Student: One glutamate on a helix of the target, a YhbY family RNA-binding protein from Thermosphaera aggregans, meets several residues of this nanobody at once. Both chains are numbered sequentially.

Target: MDEEVRGEDFRERLKERRRGKVDIRIGKKGVTESLLEEVRRRLEKQGVVKVKVLKSARAEPGFNREEFAEEVARAVGGVLREVKGYTFIIVKKDR

Starting nanobody: QVQLVESGGGLVQPGRSLRLSCAASGYIVNVNGKAWYRQAPGKQRELVASITSSGKTNYADSVKGRFTISRDNGKNTVYLQMNSLKPEDTAVYYCNVNYFNYWGQGTQVTVSS

Predicted starting complex, target first:
């Protein structure tokens, strides 16, 4: 695939996630090493990942969805693209 | 594999100070924010203080003005400076990667005459 086709594939994958596609759901176990590895794997393969934070993962008083999303993006070496409700989109860093 | 090691706990008299340290190792979360939680016997674990990767801090009301969380960017170490200690601060103090399920083993703090 040339660079123009890869760029269009990325834009289409991002558009799908903005329309509602969720790749990973964080539940009762929270953020573990295996979850971060899965986020990283999807980010490498597709350049974009959408994460949903289930109620069981955000029940603590004072949960801050923006801080949470930023900490996940940092842990996987990605860039936080958007936060909407209790979902967020991470994209692969440009090199 | 993440490892969090707390240190600096001990037995002190009311009104004295202690400084807790949390050293983090492992590639995944070394630079991420950290939090201190505490658990007294018979009570649920509670948030004491947190610091995000960008340096924003948050404190439980019960410790505001007495405790300070800080970070040494060069050593991946987070500190909790505990001043004006009270008997009700007695607990096991745990270091946590903020928002994540990564926990240290804890260090005991006992404030007693």
């Amino acid at each position: 695939m040339d660079e123009e086709v890869r760029g269009e594939d990325f834009r289409e994958r991002l558009k799908e996630r903005r329309r509602g596609k969720v790749d990973i759901r964080i539940g009762k176990k929270g953020v573990t090493e295996s979850l971060l590895e899965e986020v990283r794997r999807r980010l490498e393969k597709q350049g974009v990942v959408k994460v949903k934070v289930l109620k069981s993962a955000r029940a603590e008083p004072g949960f801050n969805r923006e801080e949470f999303a930023e900490e996940v993006a940092r842990a996987v070496g990605g860039v936080l693209r958007e936060v909407k409700g209790y979902t967020f989109i991470i994209v692969k860093k440009d090199r | 594999q993440v490892q969090l090691v707390e240190s600096g706990g001990g037995l002190v008299q009311p009104g004295r100070s202690l400084r807790l340290s949390c050293a983090a190792s492992g590639y995944i979360v070394n630079v991420n924010g950290k939090a201190w939680y505490r658990q007294a016997p018979g009570k649920q674990r509670e948030l004491v203080a947190s610091i995000t990767s960008s340096g924003k801090t948050n404190y439980a009301d019960s410790v505001k003005g007495r405790f300070t969380i800080s970070r040494d960017n060069g050593k991946n170490t987070v500190y909790l400076q505990m001043n004006s200690l009270k008997p009700e601060d007695t607990a096991v103090y745990y270091c946590n990667v903020n928002y994540f399920n990564y926990w240290g083993q804890g260090t005991q703090v006992t404030v007693s005459s």

Tutor: That is the target's Glu71. Every structure and outcome here is computed rather than measured. Mutations alter the nanobody's best design so far, the template, and the residues they contact are the target's.

Student: Asn32 in CDR1 hydrogen-bonds to Glu71, while Tyr102 in CDR3 lies against Thr32, Glu33 and Leu36. Is Asn32Tyr with Tyr102His harmful or helpful?

Tutor: Very harmful, by prediction. No reliable pose emerges, and neither mutation can be blamed individually.

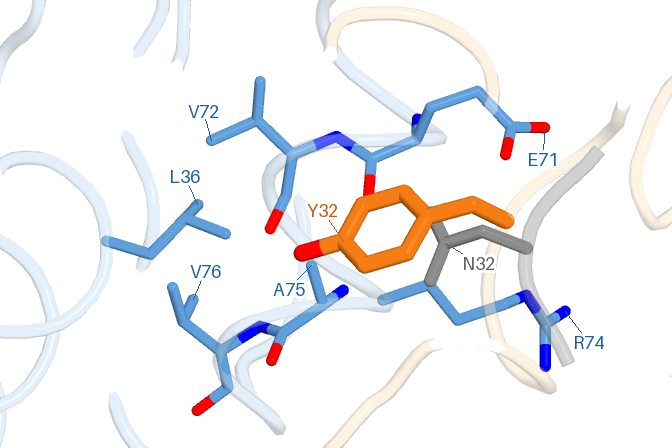
Asn32Tyr overlaid on the template's pose near Glu71 and Arg74, with the old side chain gray, the new one orange and target residues blue. Only one of the repeated predictions is pictured each time, with dashes for its possible hydrogen bonds; the text counts only contacts that most of the models share.

Student: In CDR1, Ile28 grazes Leu36, Arg40 and Ala75, and Gly33's backbone bonds to Glu71. Does Ile28Phe with Gly33Ser leave binding unchanged?

Tutor: No, predicted binding drops sharply, with no trustworthy pose. Both add bulk, so either might crowd the interface.

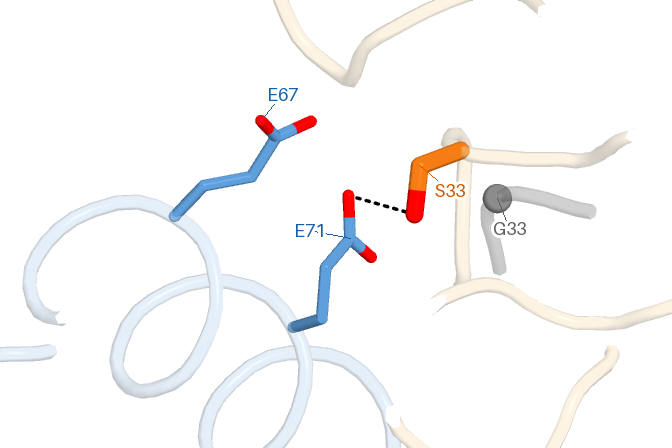
Gly33Ser beside Glu67 and Glu71.

Student: The nanobody's Val31 in CDR1 rests on Arg74, and its Thr52 in CDR2 on Glu67. How does Val31Gly with Thr52Ser fare?

Tutor: Better in the model, so both enter the template. Each contact becomes faint, Asn32 settles against Arg74, and Ser53 loses its bond to that arginine. Smaller residues may let the loops reseat, though the credit is shared.

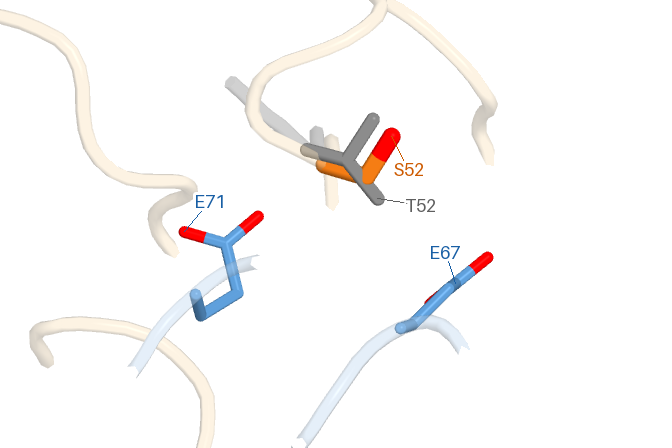
Thr52Ser beside Glu67 and Glu71.

Student: Asn32 now touches Arg74 as well as bonding to Glu71. True or false: Asn32Tyr alone binds less tightly than the template.

Tutor: True, as predicted. Tyrosine lies against both and bonds to the backbone of Glu71 and Ala75, but the bond to Glu71's side chain goes. A small polar group probably suits this charged patch better.

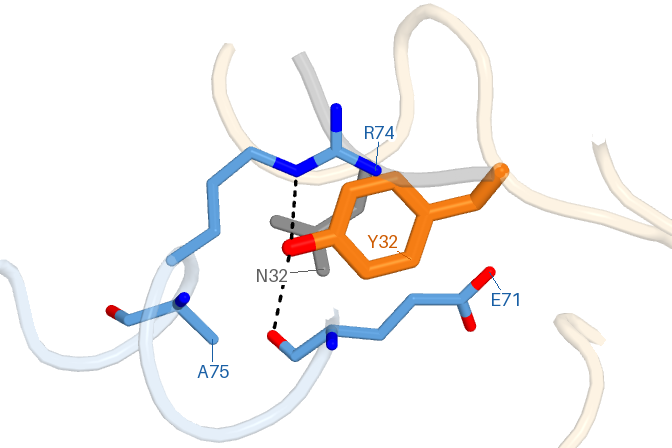
Asn32Tyr with Glu71, Arg74 and Ala75.

Student: What would you expect from Gly33Leu, where the backbone bonds to Glu71?

Tutor: Expect much weaker binding. The model finds no dependable pose, perhaps because a side chain does not fit so near the helix.

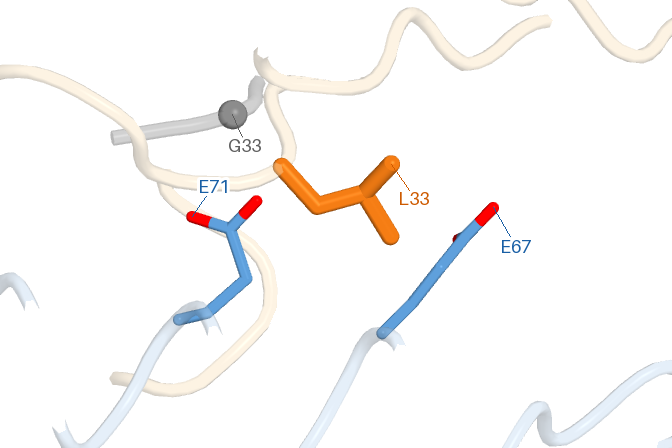
Gly33Leu overlaid on the template's pose near Glu67 and Glu71.

Student: Is Asn32Val, at the contact with Glu71 and Arg74, harmful or helpful?

Tutor: Harmful, computationally. Valine sits against Glu71 and Ala75, but its side chain cannot hydrogen-bond, which likely costs it. Asn32 stays.

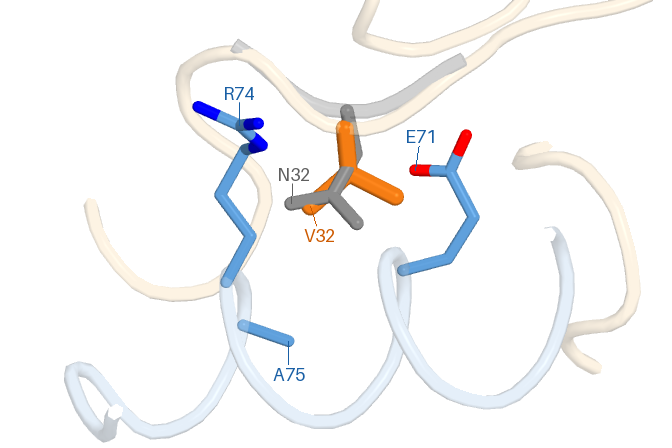
Asn32Val with Glu71, Arg74 and Ala75.

Student: Asn101 in CDR3 bonds to the backbones of the target's Lys29 and Val31. Does Asn101Asp leave binding unchanged?

Tutor: No, predicted binding rises greatly, and the template takes Asp101. It keeps the Val31 bond, loses the Lys29 one and leans on Thr32. Meanwhile the nanobody's Asn32 switches its hydrogen bonding from Glu71 to Arg74. Negative charge near Lys29 may help, although no salt bridge appears.

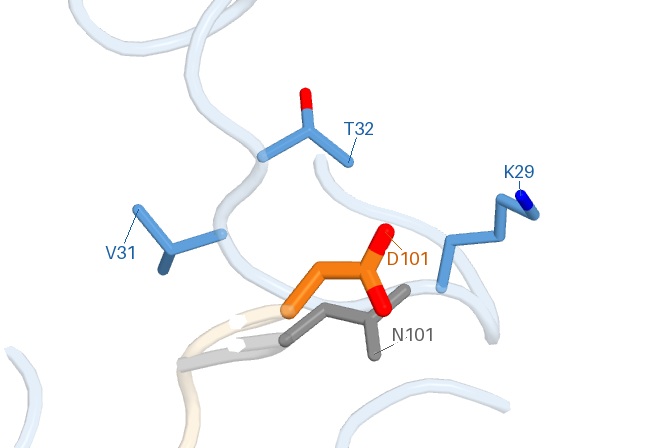
Asn101Asp with the target's Lys29, Val31 and Thr32.

Student: Asn98 in CDR3 only brushes Glu71. How does Asn98Arg compare?

Tutor: It fares better in the prediction and is carried forward. Arginine forms salt bridges with Glu60 and Glu67 and bonds to Gly62's backbone, while the nanobody's framework Leu47 meets Pro61. A long, positive side chain seems well matched to this acidic pair.

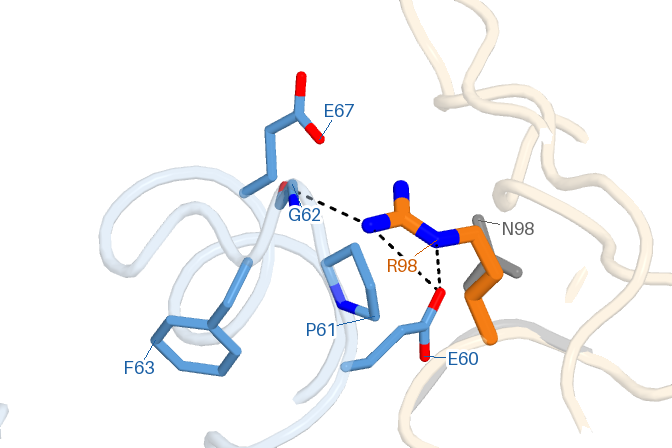
Asn98Arg with Glu60, Gly62 and Glu67.

Student: Tyr99 in CDR3 nestles against Phe63, Glu67 and Phe68, and bonds to the backbones of the target's Val31 and Asn64. True or false: Tyr99Ile binds less tightly.

Tutor: True, far less tightly by prediction, with no convincing pose. Isoleucine is hydrophobic too, but presumably cannot replace the ring and its hydroxyl.

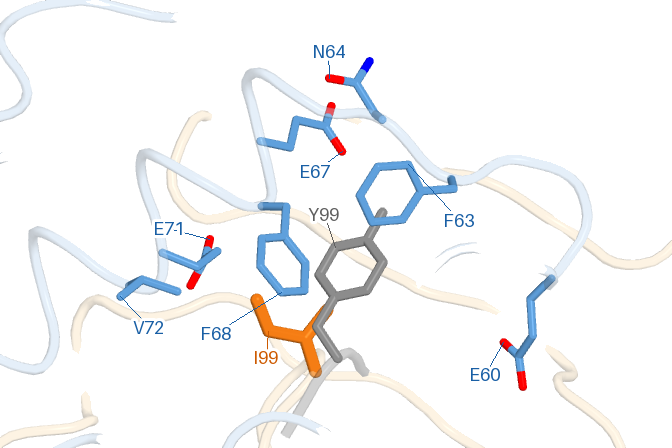
Tyr99Ile with Phe63, Asn64, Glu67 and Phe68.

Student: The nanobody's Gly31 scarcely reaches Arg74. What would you expect from Gly31His?

Tutor: Expect roughly unchanged binding. Histidine also just skims Arg74, suggesting room to spare here. The template keeps glycine.

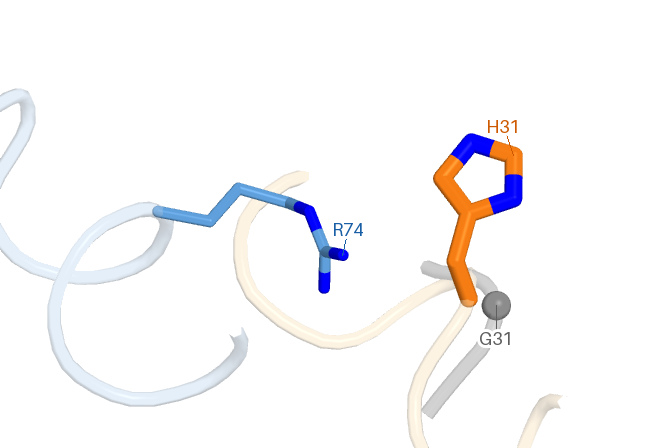
Gly31His beside Arg74.

Student: Asp101 contacts the target's Val31 and Thr32. Is Asp101Thr harmful or helpful?

Tutor: Harmful in the model. Threonine keeps both contacts, so they do not explain the loss. Since neutral asparagine also trails aspartate, the charge probably matters.

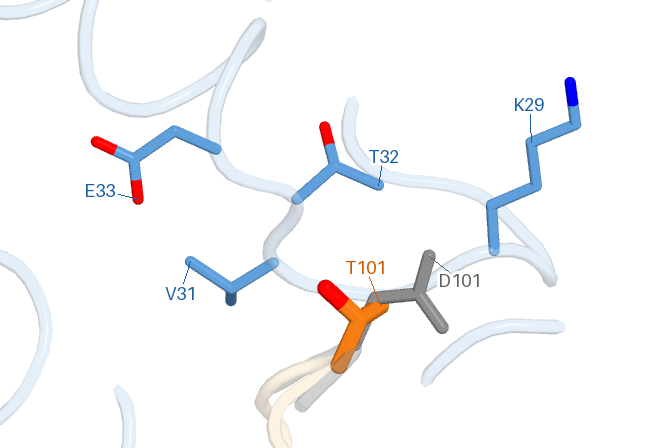
Asp101Thr with the target's Lys29, Val31 and Thr32.

Student: Gly33 now touches Glu71 only lightly. Does Gly33Thr leave binding unchanged?

Tutor: No, computed binding falls steeply. Threonine gains hydrogen bonds to Glu67 and Glu71, yet Arg98 loses its Glu67 salt bridge, Asn32 its Arg74 bond and Leu47 its Pro61 contact. The added side chain seems to displace more valuable interactions.

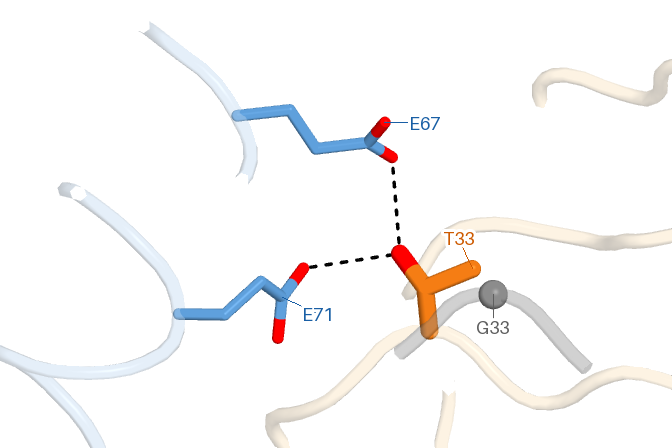
Gly33Thr between Glu67 and Glu71.

Student: Ser53 in CDR2 now just grazes Glu67 and Glu71. How does Ser53Gly fare?

Tutor: About equally, by prediction. Glycine's backbone bonds to Glu67, and the serine side chain appears dispensable. The template stays as it is.

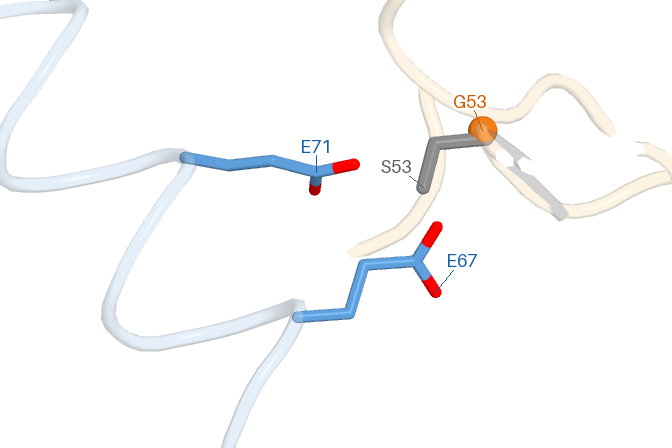
Ser53Gly beside Glu67 and Glu71.

Student: Ser50 by CDR2 brushes Glu60, and Arg98 bridges Glu60 and Glu67. True or false: Ser50Asn with Arg98Ala binds less tightly.

Tutor: True, and the predicted loss is large. Asn50 only skims Glu67, and Ala98 makes no lasting contact. The missing salt bridges are the likely cause, though Ser50Asn may contribute.

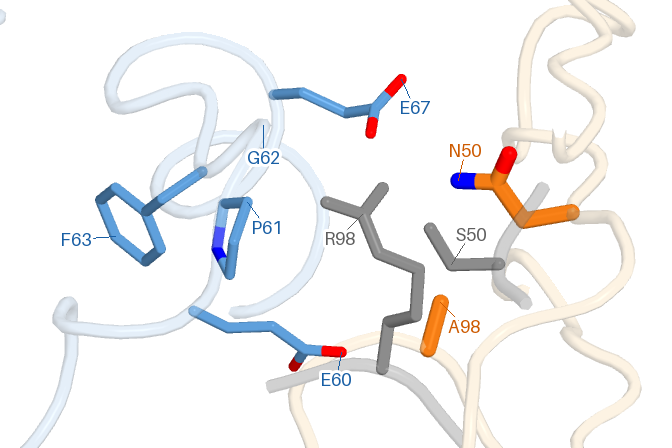
Arg98Ala and Ser50Asn with Glu60, Gly62 and Glu67.

Student: Tyr102 now hydrogen-bonds to Glu33. What would you expect from Tyr102Arg?

Tutor: Expect much weaker binding. Arginine does form a salt bridge with Glu33, so the contacts leave this unexplained. Perhaps the ring supports the loop's shape.

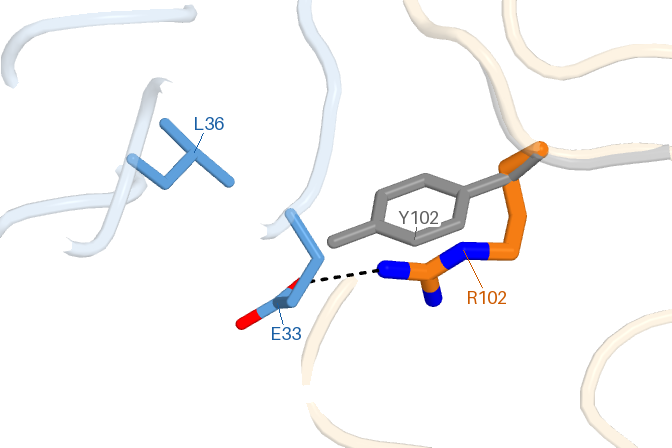
Tyr102Arg with Glu33 and Leu36.

Student: Tyr99 sits against Phe63, Phe68 and Glu67. Is Tyr99Arg harmful or helpful?

Tutor: Severely harmful in the prediction, leaving no credible pose. Despite the nearby glutamate, this spot appears to need an aromatic ring, which isoleucine also lacks.

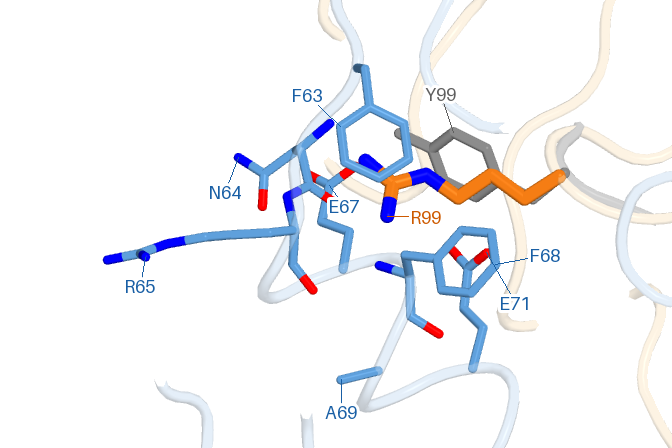
Tyr99Arg overlaid on the template's pose near Phe63, Glu67 and Phe68.

Student: Which design is best overall?

Tutor: The one carrying Val31Gly, Thr52Ser, Asn98Arg and Asn101Asp. It is predicted to bind far better than the starting nanobody, with a confidently modelled interface.

Final nanobody: QVQLVESGGGLVQPGRSLRLSCAASGYIVNGNGKAWYRQAPGKQRELVASISSSGKTNYADSVKGRFTISRDNGKNTVYLQMNSLKPEDTAVYYCNVRYFDYWGQGTQVTVSS

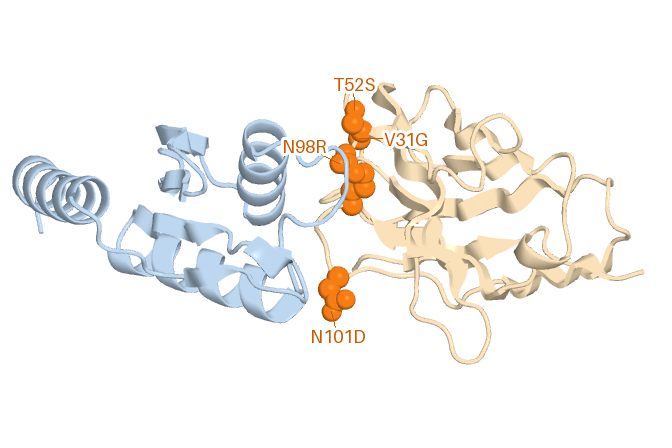
The final complex, with the target pale blue, the nanobody pale orange and its changed side chains as orange spheres.

Student: What does this target want from a binder?

Tutor: The predictions favor an interface led by CDR3. Arg98 supplies positive charge between the target's Glu60 and Glu67, and Tyr99 sets a ring against its Phe63 and Phe68. Phe100, never varied, covers the target's Val31, Leu36 and Ala75. Asp101 places an acid by the target's Lys29 to Thr32 loop, and Tyr102 reaches its Glu33.

In CDR1, they favor a small polar Asn32 beside the target's Glu71 and Arg74, followed by glycine at 33. The nanobody's positions 31 and 53 look more tolerant. They argue against a side chain at 33, tyrosine or valine at 32, and trading either CDR3 tyrosine for arginine just because a glutamate lies nearby.